Shaping a minibinder for Bacillaceae DinB

The target is the damage-inducible protein DinB from Bacillaceae, and the sequence used here may be a single domain of it.

Target sequence: MSKIEEIHEGWLRHRLVLQELLETIDNNHINFKPWEGAYSMGSLAVHIATSTDMFVKSVKNGVFTPPAANQFETMEDVRDIVQRLTEVTKEELGSLSHSQLLEKIEINRFYVPGSLWISNAADHEIHHKGQLFTYARMVGVEKVPFFIKQPSKKQ

Starting binder, a helical protein of 80 residues: MELSYEERFDQFFDAAAGLANELAEAKENGADEDVIRSIKKALIKVMVAFKSDMEPYFSSDDELSDLYYFLSMMAERILR

Backbone model:
């Protein structure tokens, strides 16, 4: 299995759990913040999906591609945004070529190969998903999914 | 004139990003081991100072801490 195929599988195993976690969160918690400067529940979930989308699109395009605005009012809107971006990222991440992964791209003053951007995107998503699990516990969710899906058995 | 914490963050961020870019380029171009080691040491010193000076502000500002997390993870990958 190639390095990018391993990253793609690992990313999807975490993203599927994010989608399951969002199913546990009632709409009345969409504006929850654990402190004044924190992301809200809804904005954190959307941030995860849009940040990954930005990194993958930037590598695909060979140039920084700013995140698109994603407006939402309800947790159902949040779940729909995450679901749509999951399908987009699944397709775009799976279509990345070897040359795109080797090409250097400048994002946030770092000028490094696309492969490092993809690895960083995966780590960033896992980090924030961990935060979102904590948010869910803080608002009273009793049953949360396990943090990652079982790996593929087709090796 | 005193710099705001945002201005100090930006100065640290620029210094760290510059050294990280230099390290990544040196590694890709097959630079001498002594050169790579020297750049690594400089980056580590900046990252230590960055955390020490700015850590009190990370817990109160999610956008700032997200940028610091981004920088820290990228620096770690490049340091390997």
């Amino acid at each position: 299995m190639s390095k990018i195929e391993e990253i793609h599988e690992g990313w999807l195993r975490h993203r599927l759990v994010l989608q399951e976690l969002l199913e546990t969160i009632d709409n009345n918690h969409i504006n929850f913040k654990p402190w004044e400067g924190a992301y809200s529940m809804g904005s954190l979930a959307v941030h995860i999906a849009t940040s990954t989308d930005m990194f993958v699109k930037s590598v695909k395009n060979g140039v920084f591609t700013p995140p698109a605005a994603n407006q939402f009012e309800t947790m159902e809107d949040v779940r729909d945004i995450v679901q749509r971006l999951t399908e987009v990222t699944k397709e775009e991440l799976g279509s990345l070529s070897h040359s795109q992964l080797l090409e250097k791209i400048e994002i946030n003053r770092f000028y490094v190969p696309g492969s490092l951007w993809i690895s960083n995107a995966a780590d960033h998503e896992i980090h924030h998903k961990g935060q979102l699990f904590t948010y869910a516990r803080m608002v009273g969710v009793e049953k949360v999914p396990f943090f990652i899906k079982q790996p593929s058995k087709k090796q | 004139m005193e710099l705001s914490y945002e201005e100090r963050f930006d100065q640290f961020f620029d210094a760290a990003a510059g050294l990280a870019n230099e390290l990544a380029e040196a590694k890709e171009n097959g630079a001498d081991e002594d050169v790579i080691r020297s750049i690594k040491k400089a980056l580590i010193k900046v990252m230590v100072a960055f955390k020490s000076d700015m850590e009190p502000y990370f817990s109160s500002d999610d956008e700032l801490s997200d940028l610091y997390y981004f920088l820290s993870m990228m620096a770690e990958r490049i340091l390997r």

The site spans helices, strands and loops. The target's Asn108, Arg109, Phe110 and Tyr111 face the binder's first helix. The binder's third helix runs from a target loop bearing Trp35, Gly37 and Tyr39, past His47, His124 and His128, and alongside Phe55, Ser119, Asn120 and Asp123.

All structures and binding outcomes here come from computation, with nothing measured. Each variant mutates the binder and is compared with the working design, the best one up to that point.

What does Met73→Asn do in the third helix? Prediction: it comes out far ahead. Methionine only rests against the target's Asp123, whereas asparagine keeps that contact and hydrogen-bonds to both Asp123 and Asn120. A small amide probably suits this polar patch better than a greasy chain. Although binder Arg77 loses a hydrogen bond to the backbone of target Ser119, Asn73 enters the working design.

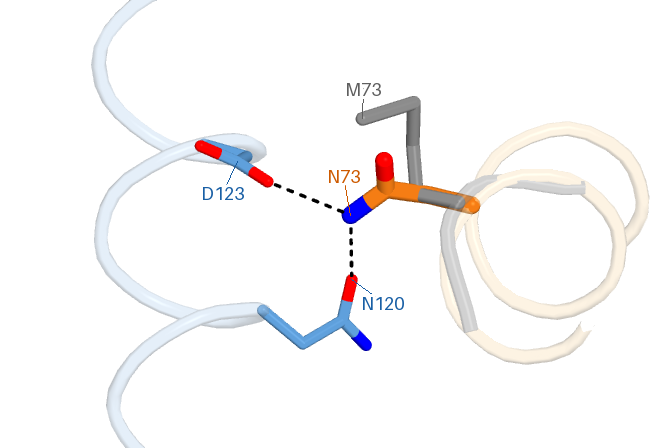
Met73→Asn beside target Asn120 and Asp123, with the old side chain gray, the new one orange and target residues blue. Dashes in these pictures mark polar contacts in a single prediction; the discussion ignores those that don't recur across predictions.

How do Leu67→Met and Arg77→Lys fare together? Prediction: the pair comes out behind and is dropped. Position 67 has no lasting target contact either way. Lysine preserves arginine's salt bridge to target Asp123 and adds a hydrogen bond to Ser119, while binder Asp66 no longer nestles against target His124. Keeping the charge does not ensure an equal result, though either mutation could be responsible.

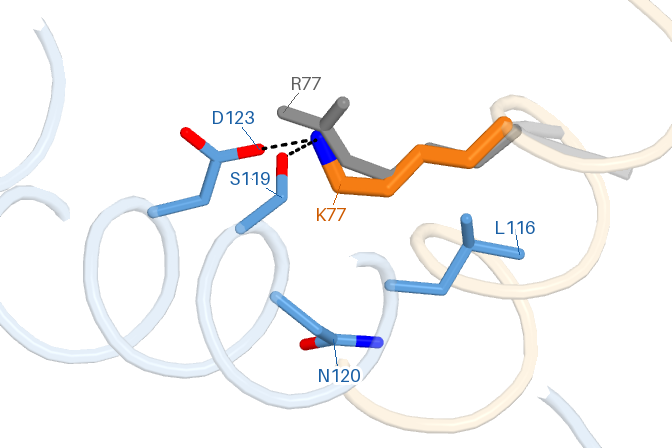
Arg77→Lys with target Leu116, Ser119, Asn120 and Asp123.

What about Ala24→Glu in the first helix, with Glu63→Val in the third? Prediction: this variant falls behind. Alanine only grazes target Val112, while glutamate lies against Val112 and Pro113. Valine gives up the contact Glu63 makes with target Tyr39. That loss, or a charge placed against nonpolar residues, may be the cost.

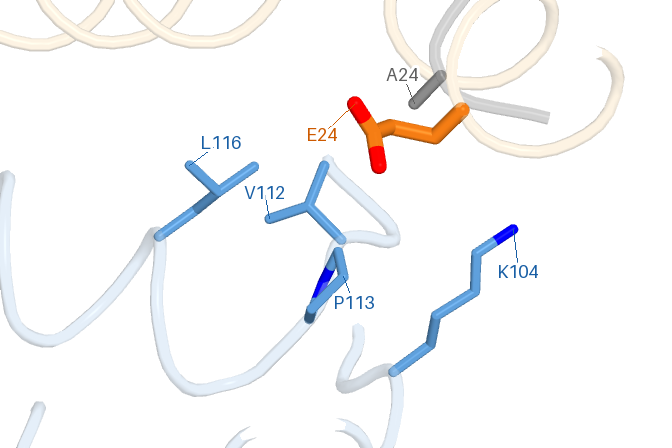
Ala24→Glu with target Lys104, Val112, Pro113 and Leu116.

How does the binder respond to Glu63→Gln and Arg77→Met? Prediction: it comes out behind. Glutamine still meets target Tyr39. Methionine lies along target Leu116, Ser119 and Asn120 but cannot form the salt bridge to Asp123, a plausible penalty even though both mutations remove a charge.

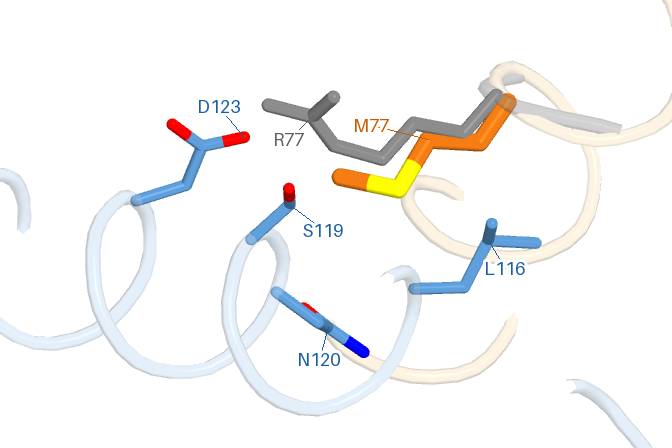
Arg77→Met with target Leu116, Ser119, Asn120 and Asp123.

What follows from Phe13→Trp with Arg77→Leu? Prediction: the variant lands far behind. It has no reliably modelled placement on the target, so its contacts cannot be read. In the working design, Phe13 touches target Asn108, Arg109 and Phe110, and Arg77 pairs with Asp123. Added bulk at one site and lost charge at the other are both possible causes.

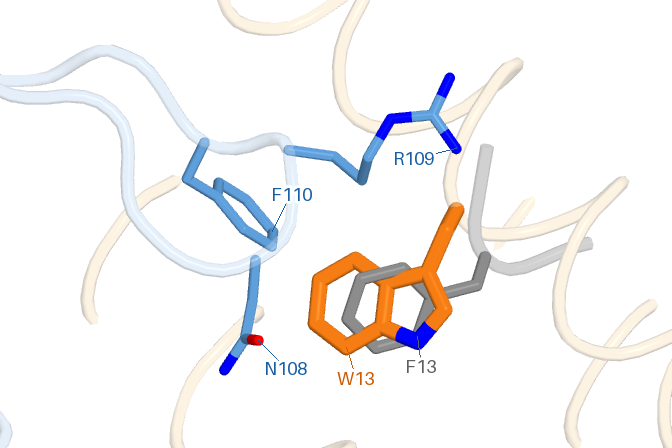
Phe13→Trp, laid onto the earlier design's pose, with target Asn108, Arg109 and Phe110.

What is the effect of Asp61→Glu, in the loop before the third helix? Prediction: it comes out far behind, and how the binder sits becomes uncertain. Asp61 only brushes target Gly37, so contacts do not explain the drop. The shorter side chain may help shape the turn into the helix.

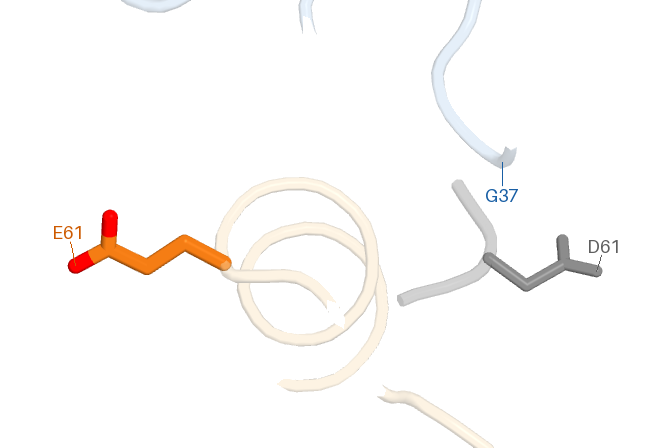
Asp61→Glu, laid onto the earlier design's pose, near target Gly37.

Where does Phe70→Leu leave the design? Prediction: about level, so phenylalanine stays. The ring touches target Phe55, Asn108, Phe110, Trp117 and Asn120. Leucine keeps Phe55, reaches His124 and hydrogen-bonds to Asn120 through its backbone. An aromatic ring appears optional here.

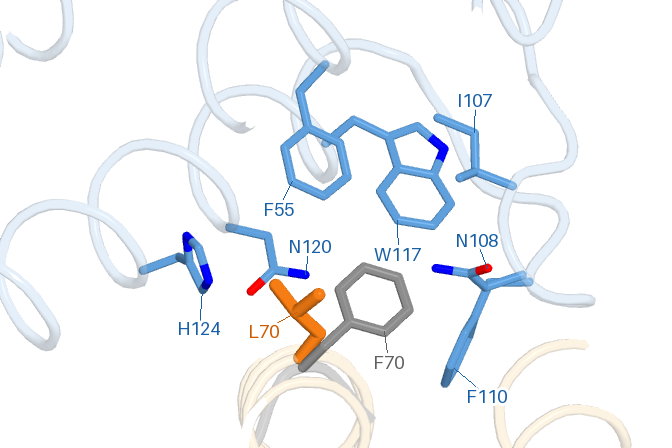
Phe70→Leu among target residues including Phe55, Phe110, Trp117, Asn120 and His124.

And Ser65→Ala, early in the third helix? Prediction: this mutation puts the design far behind. Neither side chain holds a persistent contact with the target. Nearby, binder Glu63 leaves target Tyr39, and the backbone hydrogen bond to target Trp35 shifts from binder Ser60 to Ser59. The hydroxyl may support the local structure, but these small shifts do not readily explain so large a fall.

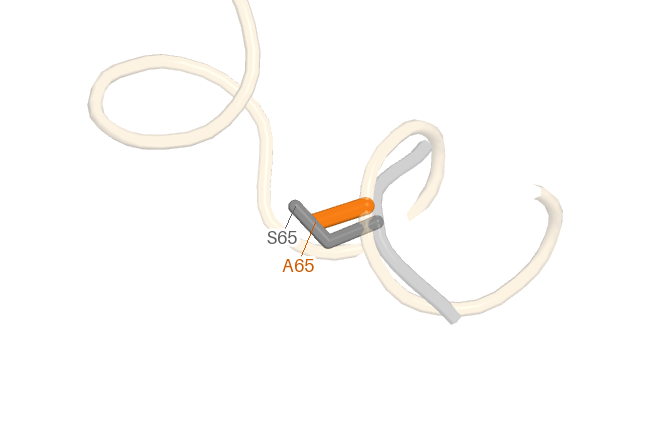
Ser65→Ala, with no target residue close enough to be drawn.

What comes of Ala24→Tyr with Val46→Thr in the second helix? Prediction: the pair comes out ahead, and both join the working design. Tyrosine spreads across target Lys104, Pro113 and Leu116, which alanine does not reach, and binder Glu25 gains a salt bridge to Lys104. A ring plausibly suits this largely nonpolar surface better than the earlier glutamate. Position 46 stays off the interface, but its share cannot be separated out.

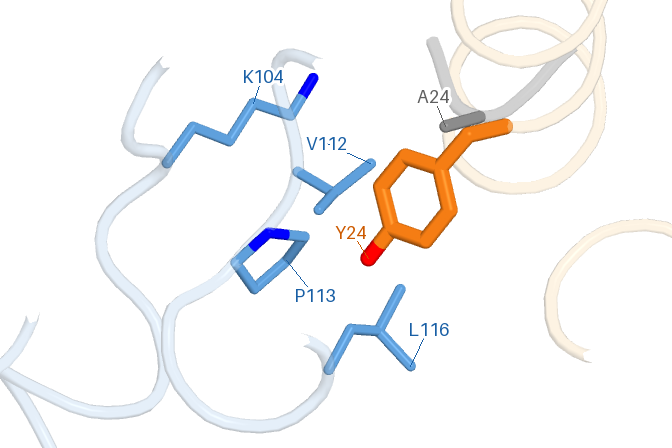
Ala24→Tyr with target Lys104, Val112, Pro113 and Leu116.

How do Phe70→Leu and Asn73→Thr compare? Prediction: they roughly tie with the working design, and neither is kept. Leucine again holds target Phe55 and trades the ring's other contacts for His124. Threonine hydrogen-bonds to Asn120 but lets go of Asp123, while binder Arg77 regains its bond to the backbone of target Ser119. Position 73 seems to accept more than one small polar residue.

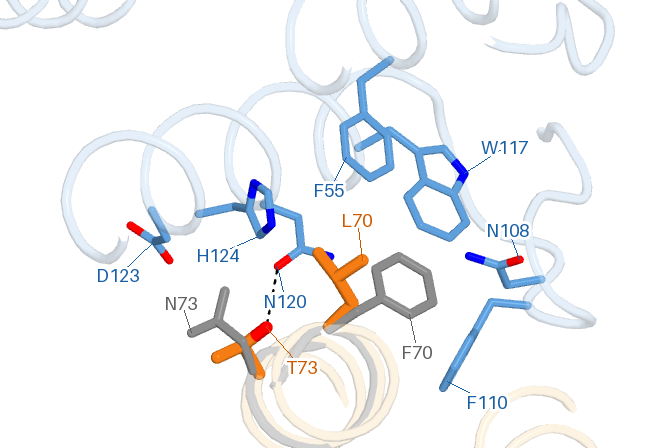
Phe70→Leu and Asn73→Thr with target residues including Phe55, Asn120, Asp123 and His124.

What happens with Phe13→Ile alone? Prediction: it moves ahead and is carried forward. Isoleucine keeps only the contact with target Arg109, giving up Asn108 and Phe110. The third helix adjusts too: binder Phe70 leaves those same residues for target His124 and a backbone hydrogen bond to Asn120, and binder Arg77 bonds to the backbone of target Ser119. Less bulk at 13 may let that helix settle more favorably.

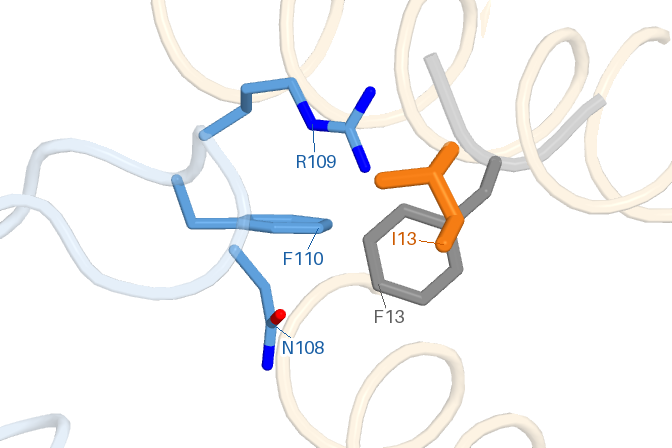
Phe13→Ile with target Asn108, Arg109 and Phe110.

What do Ser60→Val and Met74→Ile bring? Prediction: the variant ends up behind. Position 60, ending the second helix, only skims target Gly37 in either form. Met74 reaches among target Phe110, Val112, Leu116, Trp117 and Asn120; isoleucine misses Val112, and binder Arg77 loses its bond to target Ser119. A branched side chain may fit this mostly hydrophobic cluster less well, though valine could also contribute.

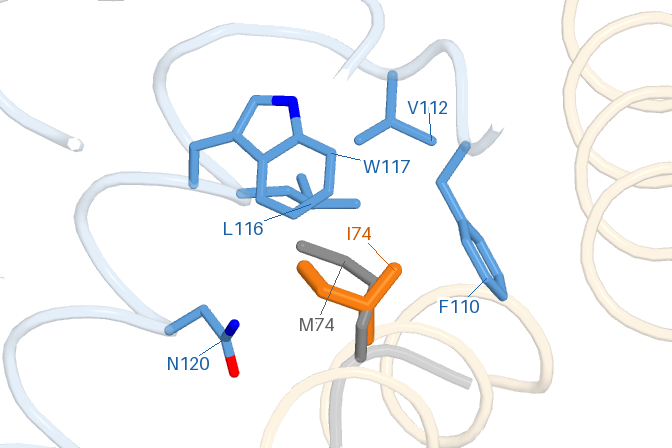
Met74→Ile with target Phe110, Val112, Leu116, Trp117 and Asn120.

What if Phe70→Trp accompanies Leu71→Tyr? Prediction: together they come out behind. Tryptophan gains target Asn108 but loses the contact and backbone bond with Asn120. Tyrosine keeps leucine's contact with target Phe110 and hydrogen-bonds to Asn108. Farther along, binder Arg77 loses its bond to target Ser119 and binder Ile78 leaves target Phe110, suggesting that the larger rings displace the helix's end.

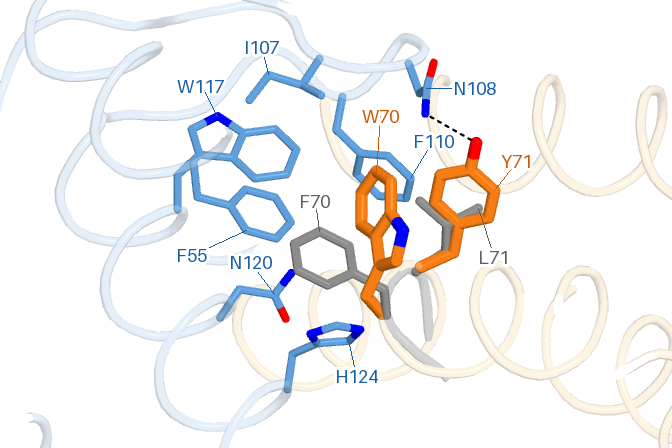
Phe70→Trp and Leu71→Tyr with target residues including Phe55, Asn108, Phe110 and Trp117.

How does Asp61→Glu do alongside Arg77→Pro? Prediction: the variant comes out far behind, with no dependable model of the complex. Proline cannot supply arginine's salt bridge to target Asp123 and tends to break helices. Yet Glu61 causes a large drop alone, so proline's own cost is unknown.

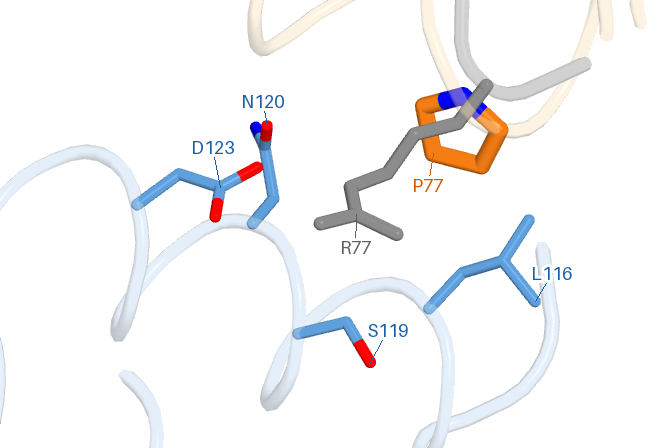
Arg77→Pro, laid onto the earlier design's pose, with target Leu116, Ser119, Asn120 and Asp123.

What results from Ala17→Gln and Asp62→Tyr? Prediction: they leave the design far behind. Glutamine trades alanine's contact with target Arg109 for Tyr111, bonding to its backbone, while binder Asp14 and Asn21 each lose a contact with Arg109. Tyrosine at 62 touches target Tyr39 but forfeits Ala38 and the hydrogen bonds to the Gly37 and Tyr39 backbones. Both sites may need compact residues, though the pairing hides which matters more.

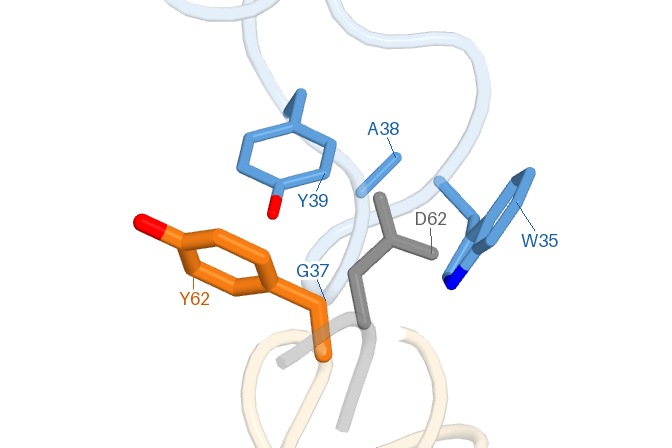
Asp62→Tyr with target Trp35, Gly37, Ala38 and Tyr39.

How does Ile13→Tyr combine with Met74→Ile? Prediction: the combination comes out behind. Tyrosine restores contact with target Asn108 and Phe110 and bonds to the Asn108 backbone, while Ile74 misses target Val112 and Leu116. The bonds from binder Phe70 and Arg77 to the target, gained with Ile13, disappear. This fits a preference for less bulk at 13 or for methionine at 74, without distinguishing them.

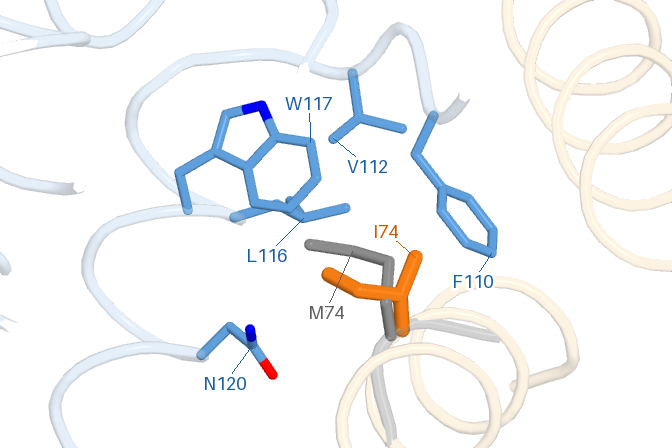
Met74→Ile with target Phe110, Val112, Leu116, Trp117 and Asn120.

What about Ser59→Ala, late in the second helix, with Phe70→Leu? Prediction: this variant comes out ahead and becomes the working design. Serine hardly meets target Trp35, whereas Ala59 hydrogen-bonds to it through the backbone. Leucine retains target Phe55, His124 and the backbone bond to Asn120 but releases Trp117. Its earlier ties make Ala59 a tempting explanation, but alanine is not tested alone and the surrounding design has changed.

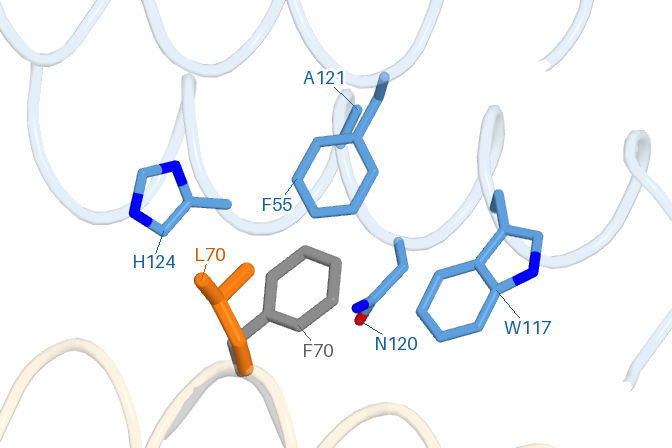
Phe70→Leu with target Phe55, Trp117, Asn120, Ala121 and His124.

What does Tyr69→Phe change in the third helix? Prediction: the design holds about even, and tyrosine remains. Both rings lie against target Asp123, His124 and His127. Only the hydrogen bond to the Asp123 backbone is lost, so the hydroxyl seems to add little.

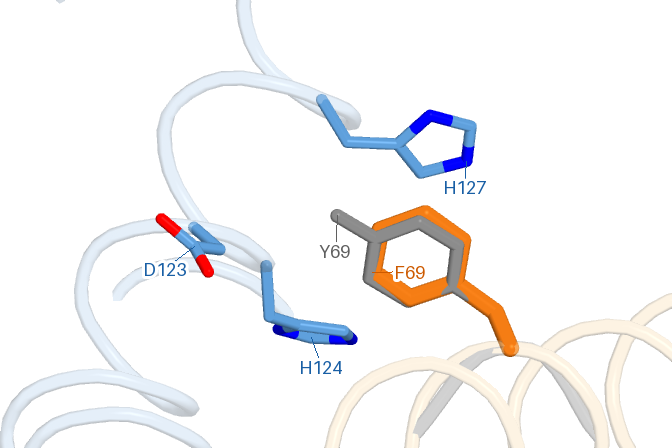
Tyr69→Phe with target Asp123, His124 and His127.

Where do Ala16→Thr and Arg77→Glu lead? Prediction: the pair finishes behind. Position 16 stays at the fringe of target Phe110. Glutamate replaces the salt bridge with a negative charge close to target Asp123, and binder Ala59 loses its bond to target Trp35. Repulsion is a likely cause, although threonine may play a part.

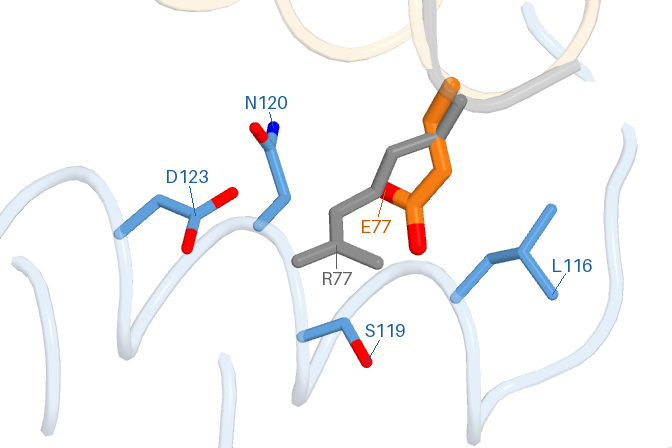
Arg77→Glu with target Leu116, Ser119, Asn120 and Asp123.

The best design overall carries Phe13→Ile, Ala24→Tyr, Val46→Thr, Ser59→Ala, Phe70→Leu and Met73→Asn. It comes out far ahead of the start in the prediction, with a confidently modelled interface.

Final sequence: MELSYEERFDQFIDAAAGLANELYEAKENGADEDVIRSIKKALIKTMVAFKSDMEPYFASDDELSDLYYLLSNMAERILR

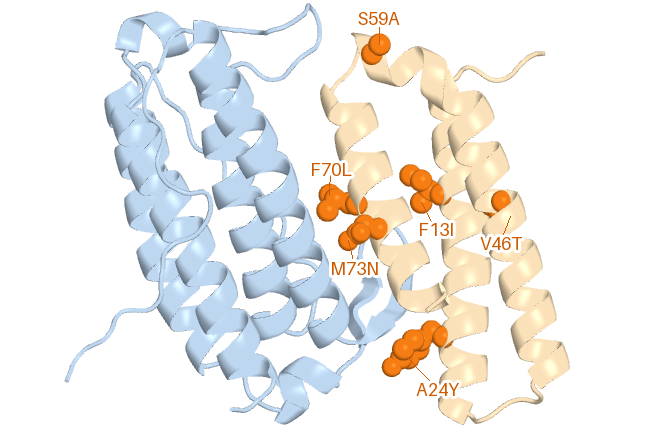
The final complex, with the target pale blue, the binder pale orange and side chains that differ from the start as orange spheres.

What does this target want from a binder? Along the first helix, the predictions favor isoleucine over phenylalanine at 13 and a design with tyrosine at 24, covering target Lys104, Pro113 and Leu116. The modelled interface also uses binder Asp10 and Asp14 against target Arg109, small Ala17 and Ala20 against Phe110, Asn21 against the target backbone and Glu28 against Lys104. Binder Asp66 bonds to target His47, His124 and His128. Of these supporting positions, only 17 is varied.

Along the third helix, the predictions favor a small polar residue at 73, facing target Asn120 and Asp123. They accept either tyrosine or phenylalanine at 69 and either leucine or phenylalanine at 70. Designs that keep Asp62, Met74 and Arg77 do better than those that replace them, although every replacement comes with another mutation.

The predictions disfavor glutamate at 61 and alanine at 65, even though these positions have little or no target contact. With less certainty, they also argue against enlarging 70 and 71 together and against placing a negative charge beside target Asp123.